Mutational Analysis of a Nanobody Against a Plectin/eS10 Domain

The nanobody covers a β-sheet surface and its flanking helices and loops on a eukaryotic Plectin/eS10 N-terminal domain-containing protein. Valines and aromatic residues form much of this surface, with glutamates along one side. All structures and binding outcomes described here come from computation, not experiment.

Target sequence: MPKEDRDKIHRYLFQEGVVVAKKDFNQPKHEEIDTKNLYVIKALQSLTSKGYVKTQFSWQYYYYTLTEAGVEYLRDYLHLPEHIVPGTYMQDRSATVRPQRRY

Starting binder: EVQLLESGGGEVQPGGSLRLSCAASGFTVSSHYVSWYRQAPGKQREWVSVIARSGTTVYAESVKGRFTISRDNAKNTLYLQMSSLRAEDTAVYYCAKFGVSEGYVGWYWGQGTLVTVKP

The predicted pose of the binder on its target:
Amino acid sequence: MPKEDRDKIHRYLFQEGVVVAKKDFNQPKHEEIDTKNLYVIKALQSLTSKGYVKTQFSWQYYYYTLTEAGVEYLRDYLHLPEHIVPGTYMQDRSATVRPQRRY
Amino acid sequence: EVQLLESGGGEVQPGGSLRLSCAASGFTVSSHYVSWYRQAPGKQREWVSVIARSGTTVYAESVKGRFTISRDNAKNTLYLQMSSLRAEDTAVYYCAKFGVSEGYVGWYWGQGTLVTVKP
Repeated sequence: MPKEDRDKIHRYLFQEGVVVAKKDFNQPKHEEIDTKNLYVIKALQSLTSKGYVKTQFSWQYYYYTLTEAGVEYLRDYLHLPEHIVPGTYMQDRSATVRPQRRY
Repeated sequence: EVQLLESGGGEVQPGGSLRLSCAASGFTVSSHYVSWYRQAPGKQREWVSVIARSGTTVYAESVKGRFTISRDNAKNTLYLQMSSLRAEDTAVYYCAKFGVSEGYVGWYWGQGTLVTVKP
């Protein structure tokens, strides 16, 4: 798949932490990411095999969620060092365990 | 600040119904994936349902056909309508959203609401 489309998918996944895709390889576009639905499914399948995404399938839909390892992988992929982030939503890395550690 | 507050839990008989609510603040529920999860005693937290930004709804196999996720965008609130409840549905139910903010990248969880299905 083209690098531009892969980058769109990875950026979207990092921002949302979740992707839902219909199991329909002939659907021309993904419902929320501006790329082919097949590209989304293939990219998330690759990340799942590497342990960066968890896949759950029910009926006609894939439910993909970003793992803790996947967050760090995508931070590196997107060239987002801890002190430089694009926009207000990507300013630092975080733990996924629980928000309850008081600082 | 992102906050999620679940309510509507309680005790019900098998076959009964409950409607859970999740009041959200600090983000717009229609602009993100927002999910329900549950955790039964002694078990890992498991995914129940998600509503996509587009409005597409997806359910875990164990609840499909019995549970309905929805949202009210005017109230910024997520719902889970549960019916045909079984003992296996006993759990603390959480609404959840993934997000990126200053100093944090990860999941936001509410405090949860307990659903108990008793004979």

Numbering is sequential along each chain rather than by an antibody scheme, and residues are the binder's unless assigned to the target. Each round mutates the incumbent, the best design so far, and mutations carry forward only when the variant replaces it.

Round 1. Arg53Lys and Phe98Leu alter CDR2 and CDR3. Arg53 hydrogen-bonds to target Tyr12 and forms a salt bridge with target Glu32, while Phe98 rests against target Glu16, Gly17 and Val71. The predicted verdict is strongly destabilizing for binding. No reliable binding mode emerges, so the structure cannot explain the loss.

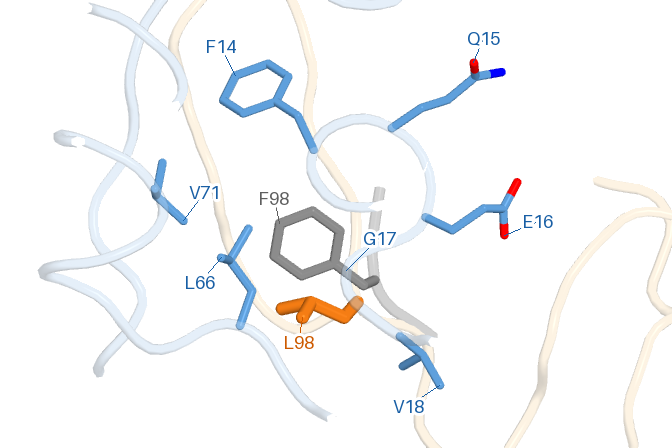
Phe98Leu is overlaid on the earlier pose near target Glu16, Gly17 and Val71, with the old side chain gray, the new one orange and target residues blue. Here and below, any dashes link polar atoms that lie close in one sampled model; the text follows the consensus of the predictions, so the two can differ.

Round 2. Trp107Phe shrinks a CDR3 ring lying against target Val18 and Thr65. Compared with the incumbent, the variant shows a loss of predicted affinity. Phenylalanine keeps both partners, but the binder shifts, parting Phe98 from target Val71 and Val105 from target Phe14, which may explain the cost.

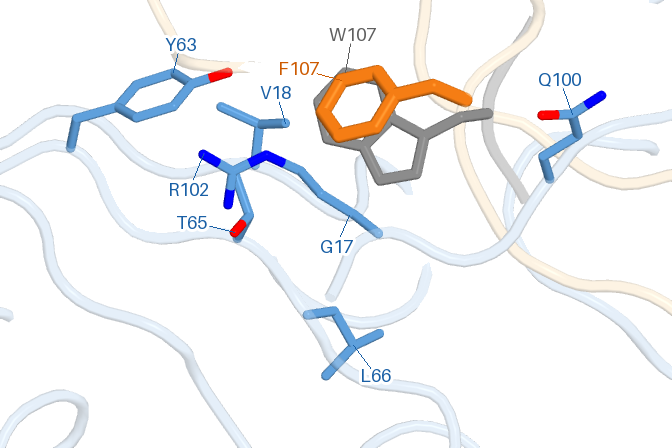
Trp107Phe is shown with target Val18, Tyr63 and Thr65.

Round 3. Ser54Glu replaces a CDR2 residue hydrogen-bonded to target Glu31 and Glu32, and Val100Ile enlarges a CDR3 residue touching target Phe14. When introduced together, they impair modelled binding. Ile100 adds target Gln15, but Glu54 loses those hydrogen bonds and sits near both glutamates, suggesting charge repulsion.

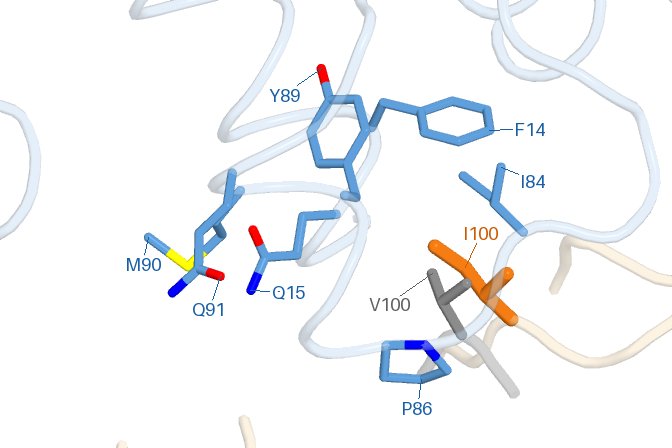
Val100Ile is shown with target Phe14 and Gln15.

Round 4. Gly103Glu adds a side chain at a CDR3 position with no consistent target contact. For this variant, binding is expected to be stronger, and it becomes the incumbent. Glu103 only grazes target His83 and Gly87, while framework Glu61 gains contacts with target Ser58 and Trp59. The contacts offer no clear explanation, although replacing glycine may stiffen the loop.

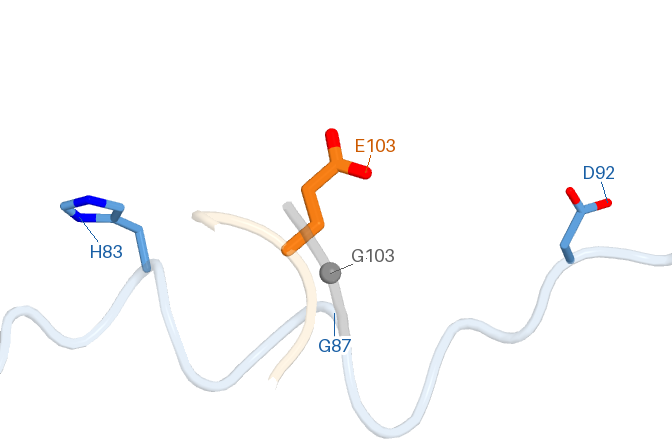
Gly103Glu is shown with target His83, Gly87 and Asp92.

Round 5. Tyr59Gln and Trp107Leu remove two aromatic side chains. In CDR2, the Tyr59 backbone bonds to target Ser58, while Trp107 touches target Val18, Thr65 and Tyr103. Once both are introduced, the nanobody is predicted to be a far weaker binder. It cannot be placed reliably on the target, and either mutation could be responsible.

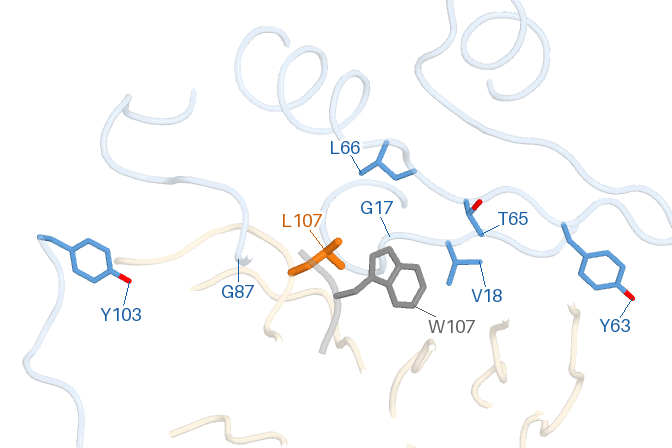
Trp107Leu is shown with target Val18, Thr65 and Tyr103.

Round 6. Glu102Tyr changes a CDR3 residue whose backbone pairs with that of target Ile84. The prediction rates it about neutral for binding, so the incumbent stays. Tyr102 instead leans on target His83, perhaps trading one modest interaction for another.

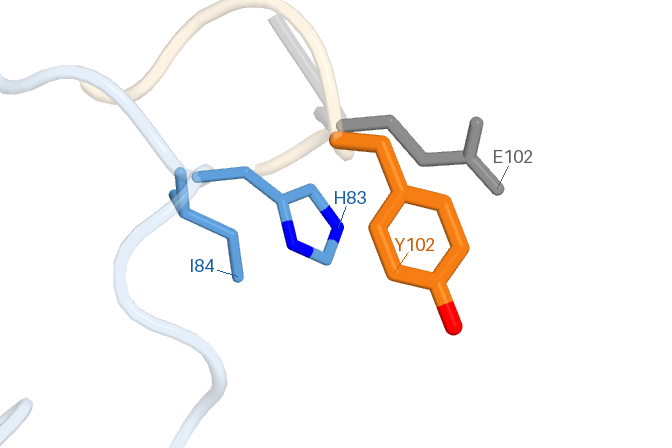
Glu102Tyr is shown with target His83 and Ile84.

Round 7. Tyr33Ala and Ser54Ala trim CDR1 and CDR2. Tyr33 spans target Tyr12, Glu16 and Val18 through Val20, and Ser54 hydrogen-bonds to target Glu32. The computed verdict is stabilizing for binding, and both mutations carry forward. Ala33 touches only target Val18, while Ala54 rests on target Glu32 and keeps its backbone bond. Val50 and Ala52 now reach target Val20, suggesting that reduced bulk lets CDR2 settle against the sheet, though neither mutation is tested alone.

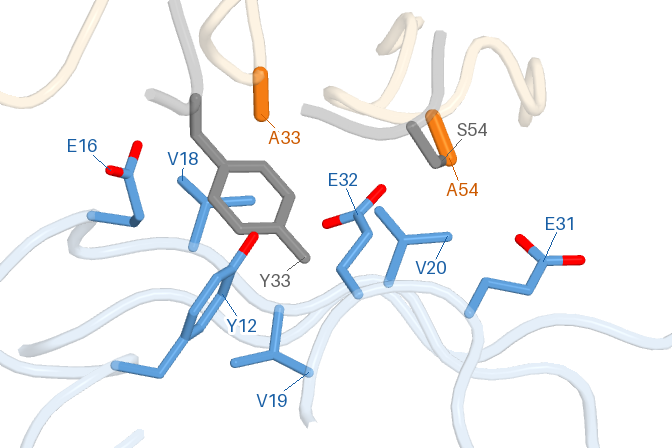
Tyr33Ala and Ser54Ala are shown with target Val18, Val20 and Glu32.

Round 8. Tyr108Pro changes a residue at the end of CDR3 that has no lasting target contact. Relative to the incumbent, the variant shows a large loss of predicted affinity. No dependable complex is obtained. Proline restricts the backbone and lacks an amide hydrogen, so it may distort the segment supporting Trp107.

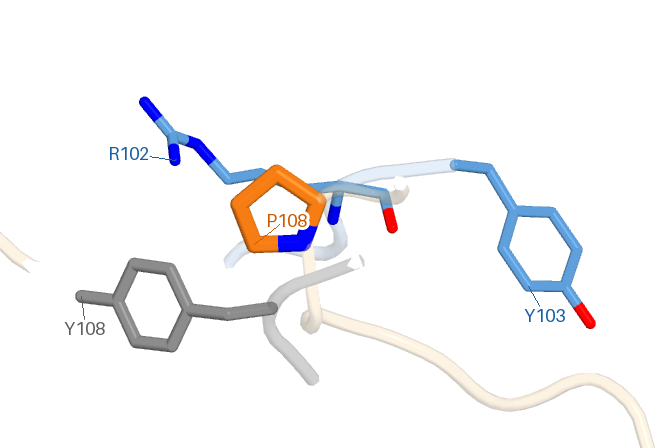
Tyr108Pro is overlaid on the earlier pose near target Arg102 and Tyr103.

Round 9. Val105Tyr enlarges a CDR3 residue seated on target Phe14 and Val71, and Tyr108Gln replaces the noncontacting tyrosine. In this binder, the pair impairs predicted binding. Tyr105 retains both partners and adds target Ile84, plus hydrogen bonds to target Glu72, Val85 and Gly87, while Gln108 stays out of contact. These gains do not explain the result, which may reflect loop strain or the loss of Tyr108.

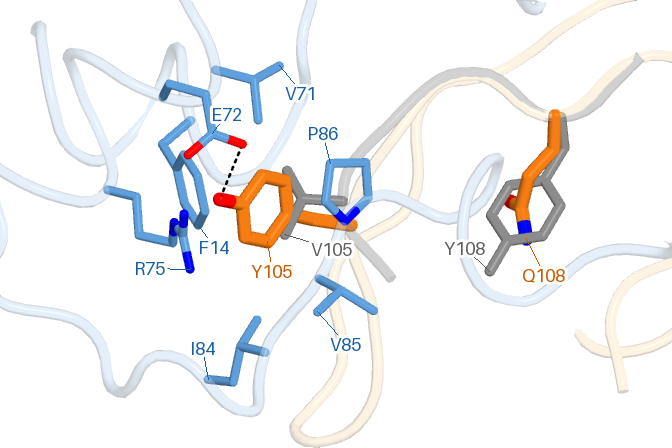
Val105Tyr and Tyr108Gln are shown with target Phe14, Val71 and Glu72, the old binder overlaid on the new pose.

Round 10. Thr56Val and Gly106Lys alter CDR2 and CDR3. Thr56 hydrogen-bonds to target Glu31 and touches target Tyr61, whereas Gly106 has no regular partner. For this variant, binding is expected to be far weaker than the incumbent's. Val56 keeps the packing without the hydrogen bond, Lys106 finds no partner, and Arg53 loses its current salt bridge to target Glu16. Lost polar contacts or lost glycine flexibility could be responsible.

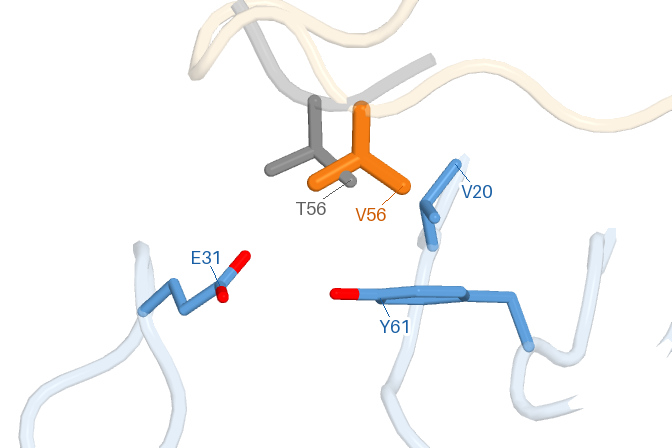
Thr56Val is shown with target Val20, Glu31 and Tyr61.

Round 11. Ala33Leu and Val58Gln change residues that lie against target Val18 and Tyr61, respectively. With both in place, the nanobody becomes a much weaker binder in the prediction. Its placement is uncertain, so crowding at position 33 and misplaced polarity at CDR2 position 58 remain conjectures.

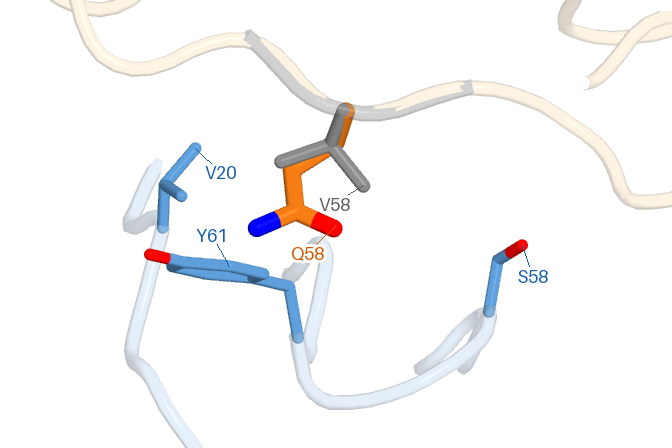
Val58Gln is overlaid on the earlier pose near target Val20, Ser58 and Tyr61.

Round 12. Val100Ile and Val105Phe enlarge two residues that share target Phe14 and also touch target Gln15 and Val71, respectively. The prediction marks the pair as a loser for binding. Ile100 exchanges target Gln15 for target Ile84, and Phe105 extends to target Ile84 through Gly87. As in round 9, broader contact accompanies a poorer outcome, possibly because bulk displaces CDR3.

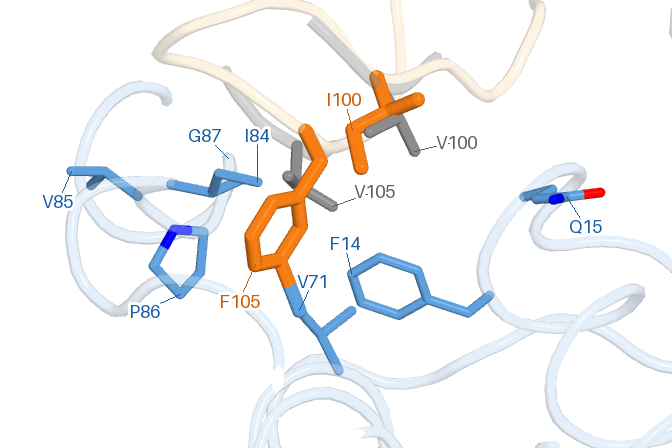
Val100Ile and Val105Phe are shown with target Phe14, Val71 and Ile84, the old binder overlaid on the new pose.

Round 13. Arg53Lys, now alone, replaces an arginine that pairs with target Glu16 and lies along target Glu32. The predicted verdict is roughly neutral, and the incumbent remains. Lys53 keeps only the backbone bond to target Glu32, suggesting that the salt bridge contributes little here.

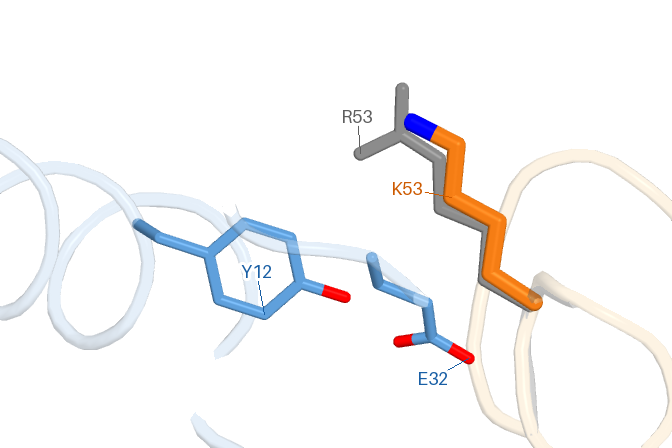
Arg53Lys is shown with target Tyr12 and Glu32, the old binder overlaid on the new pose.

Round 14. Val105Leu lengthens the side chain facing target Phe14 and Val71. Against the incumbent, the variant shows a large drop in computed affinity. Leu105 keeps both partners and reaches target Ile84 and Gly87 as the binder shifts. This single mutation implicates position 105 directly and suggests that compact, β-branched valine seats the loop better.

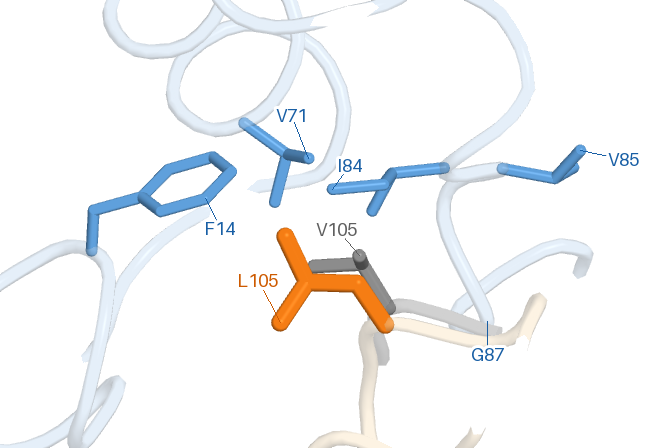
Val105Leu is shown with target Phe14, Val71 and Ile84, the old binder overlaid on the new pose.

Round 15. Glu102Arg reverses a charge that now lacks a stable partner, and Val105Phe replaces the valine on target Phe14 and Val71. Introduced together, they severely impair modelled binding. Arg102 merely brushes target His83 and Val85, while Phe105 moves to target Leu66, Thr67, Glu68 and Val71. Both Phe105 and Val100 leave target Phe14, a plausible source of the loss.

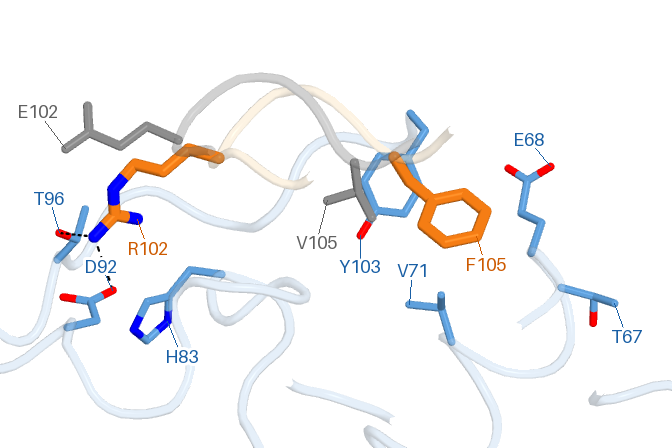
Glu102Arg and Val105Phe are shown with target Glu68, Val71 and His83, the old binder overlaid on the new pose.

Round 16. Arg53Gln removes the charge beside target Glu16 and Glu32, and Trp107Phe reduces the ring on target Val18 and Thr65. Binding is expected to be stronger for this variant, which replaces the incumbent. Gln53 hydrogen-bonds to target Tyr12 and still touches target Glu32, Phe107 keeps both partners, and Phe98 gains target Gln15. Trp107Phe alone is unfavorable in round 2, so the gain may come from glutamine, the combination or the changed background.

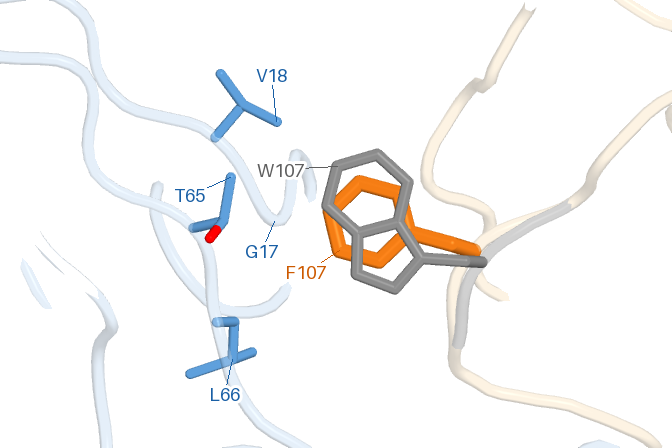
Trp107Phe is shown with target Val18 and Thr65, the old binder overlaid on the new pose.

Round 17. Val34Ile enlarges a CDR1 residue without sustained target contact. The prediction calls it about neutral, and it is not retained. Ile34 likewise stays off the target, which probably explains the tolerance, although framework Trp47 gains contact with target Ser58.

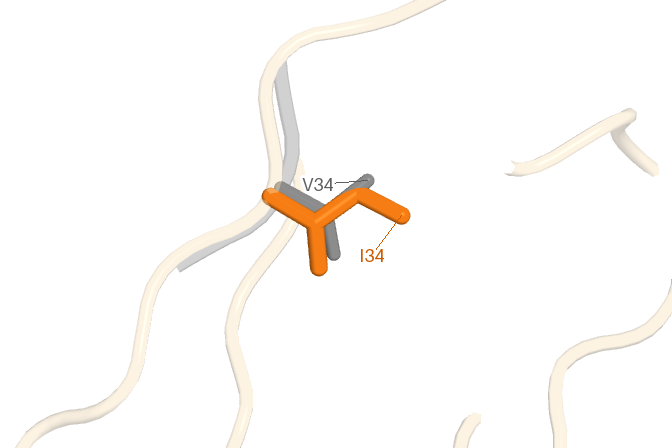
Val34Ile is shown with no target residue close enough to draw.

The best design is the round 16 variant, carrying Tyr33Ala, Arg53Gln, Ser54Ala, Gly103Glu and Trp107Phe. Its interface is modelled with confidence, and it is predicted to bind far better than the starting nanobody.

Final binder: EVQLLESGGGEVQPGGSLRLSCAASGFTVSSHAVSWYRQAPGKQREWVSVIAQAGTTVYAESVKGRFTISRDNAKNTLYLQMSSLRAEDTAVYYCAKFGVSEEYVGFYWGQGTLVTVKP

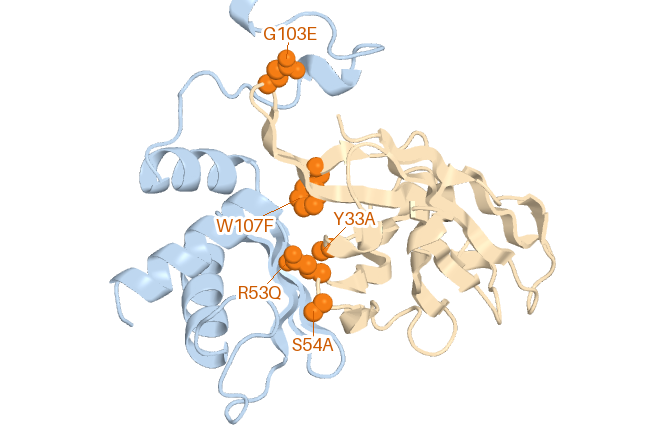
The final complex shows the target in pale blue, the binder in pale orange and the mutated side chains as orange spheres.

On this target, the predictions favor a close, compact fit over the widest reach. In CDR3, they favor Phe98 against target Gly17 and Val71, valines at 100 and 105 around target Phe14, and an aromatic residue at 107 over target Val18 and Thr65. At the periphery, glutamate is preferred to glycine at 103. Over the sheet, Ala33, Val50, Ala52 and Val58 supply small nonpolar surfaces, while Ser35, Tyr37 and Trp47, never mutated here, engage target Tyr63. Along the acidic side, the favored design uses uncharged Gln53, Ala54 and Thr56 to make hydrogen bonds.

The predictions most directly disfavor enlarging Val105 and placing proline at 108. Paired mutations also argue, less certainly, against negative charge at 54, isoleucine at 100, leucine at 98 or 107, and loss of the Thr56 hydroxyl.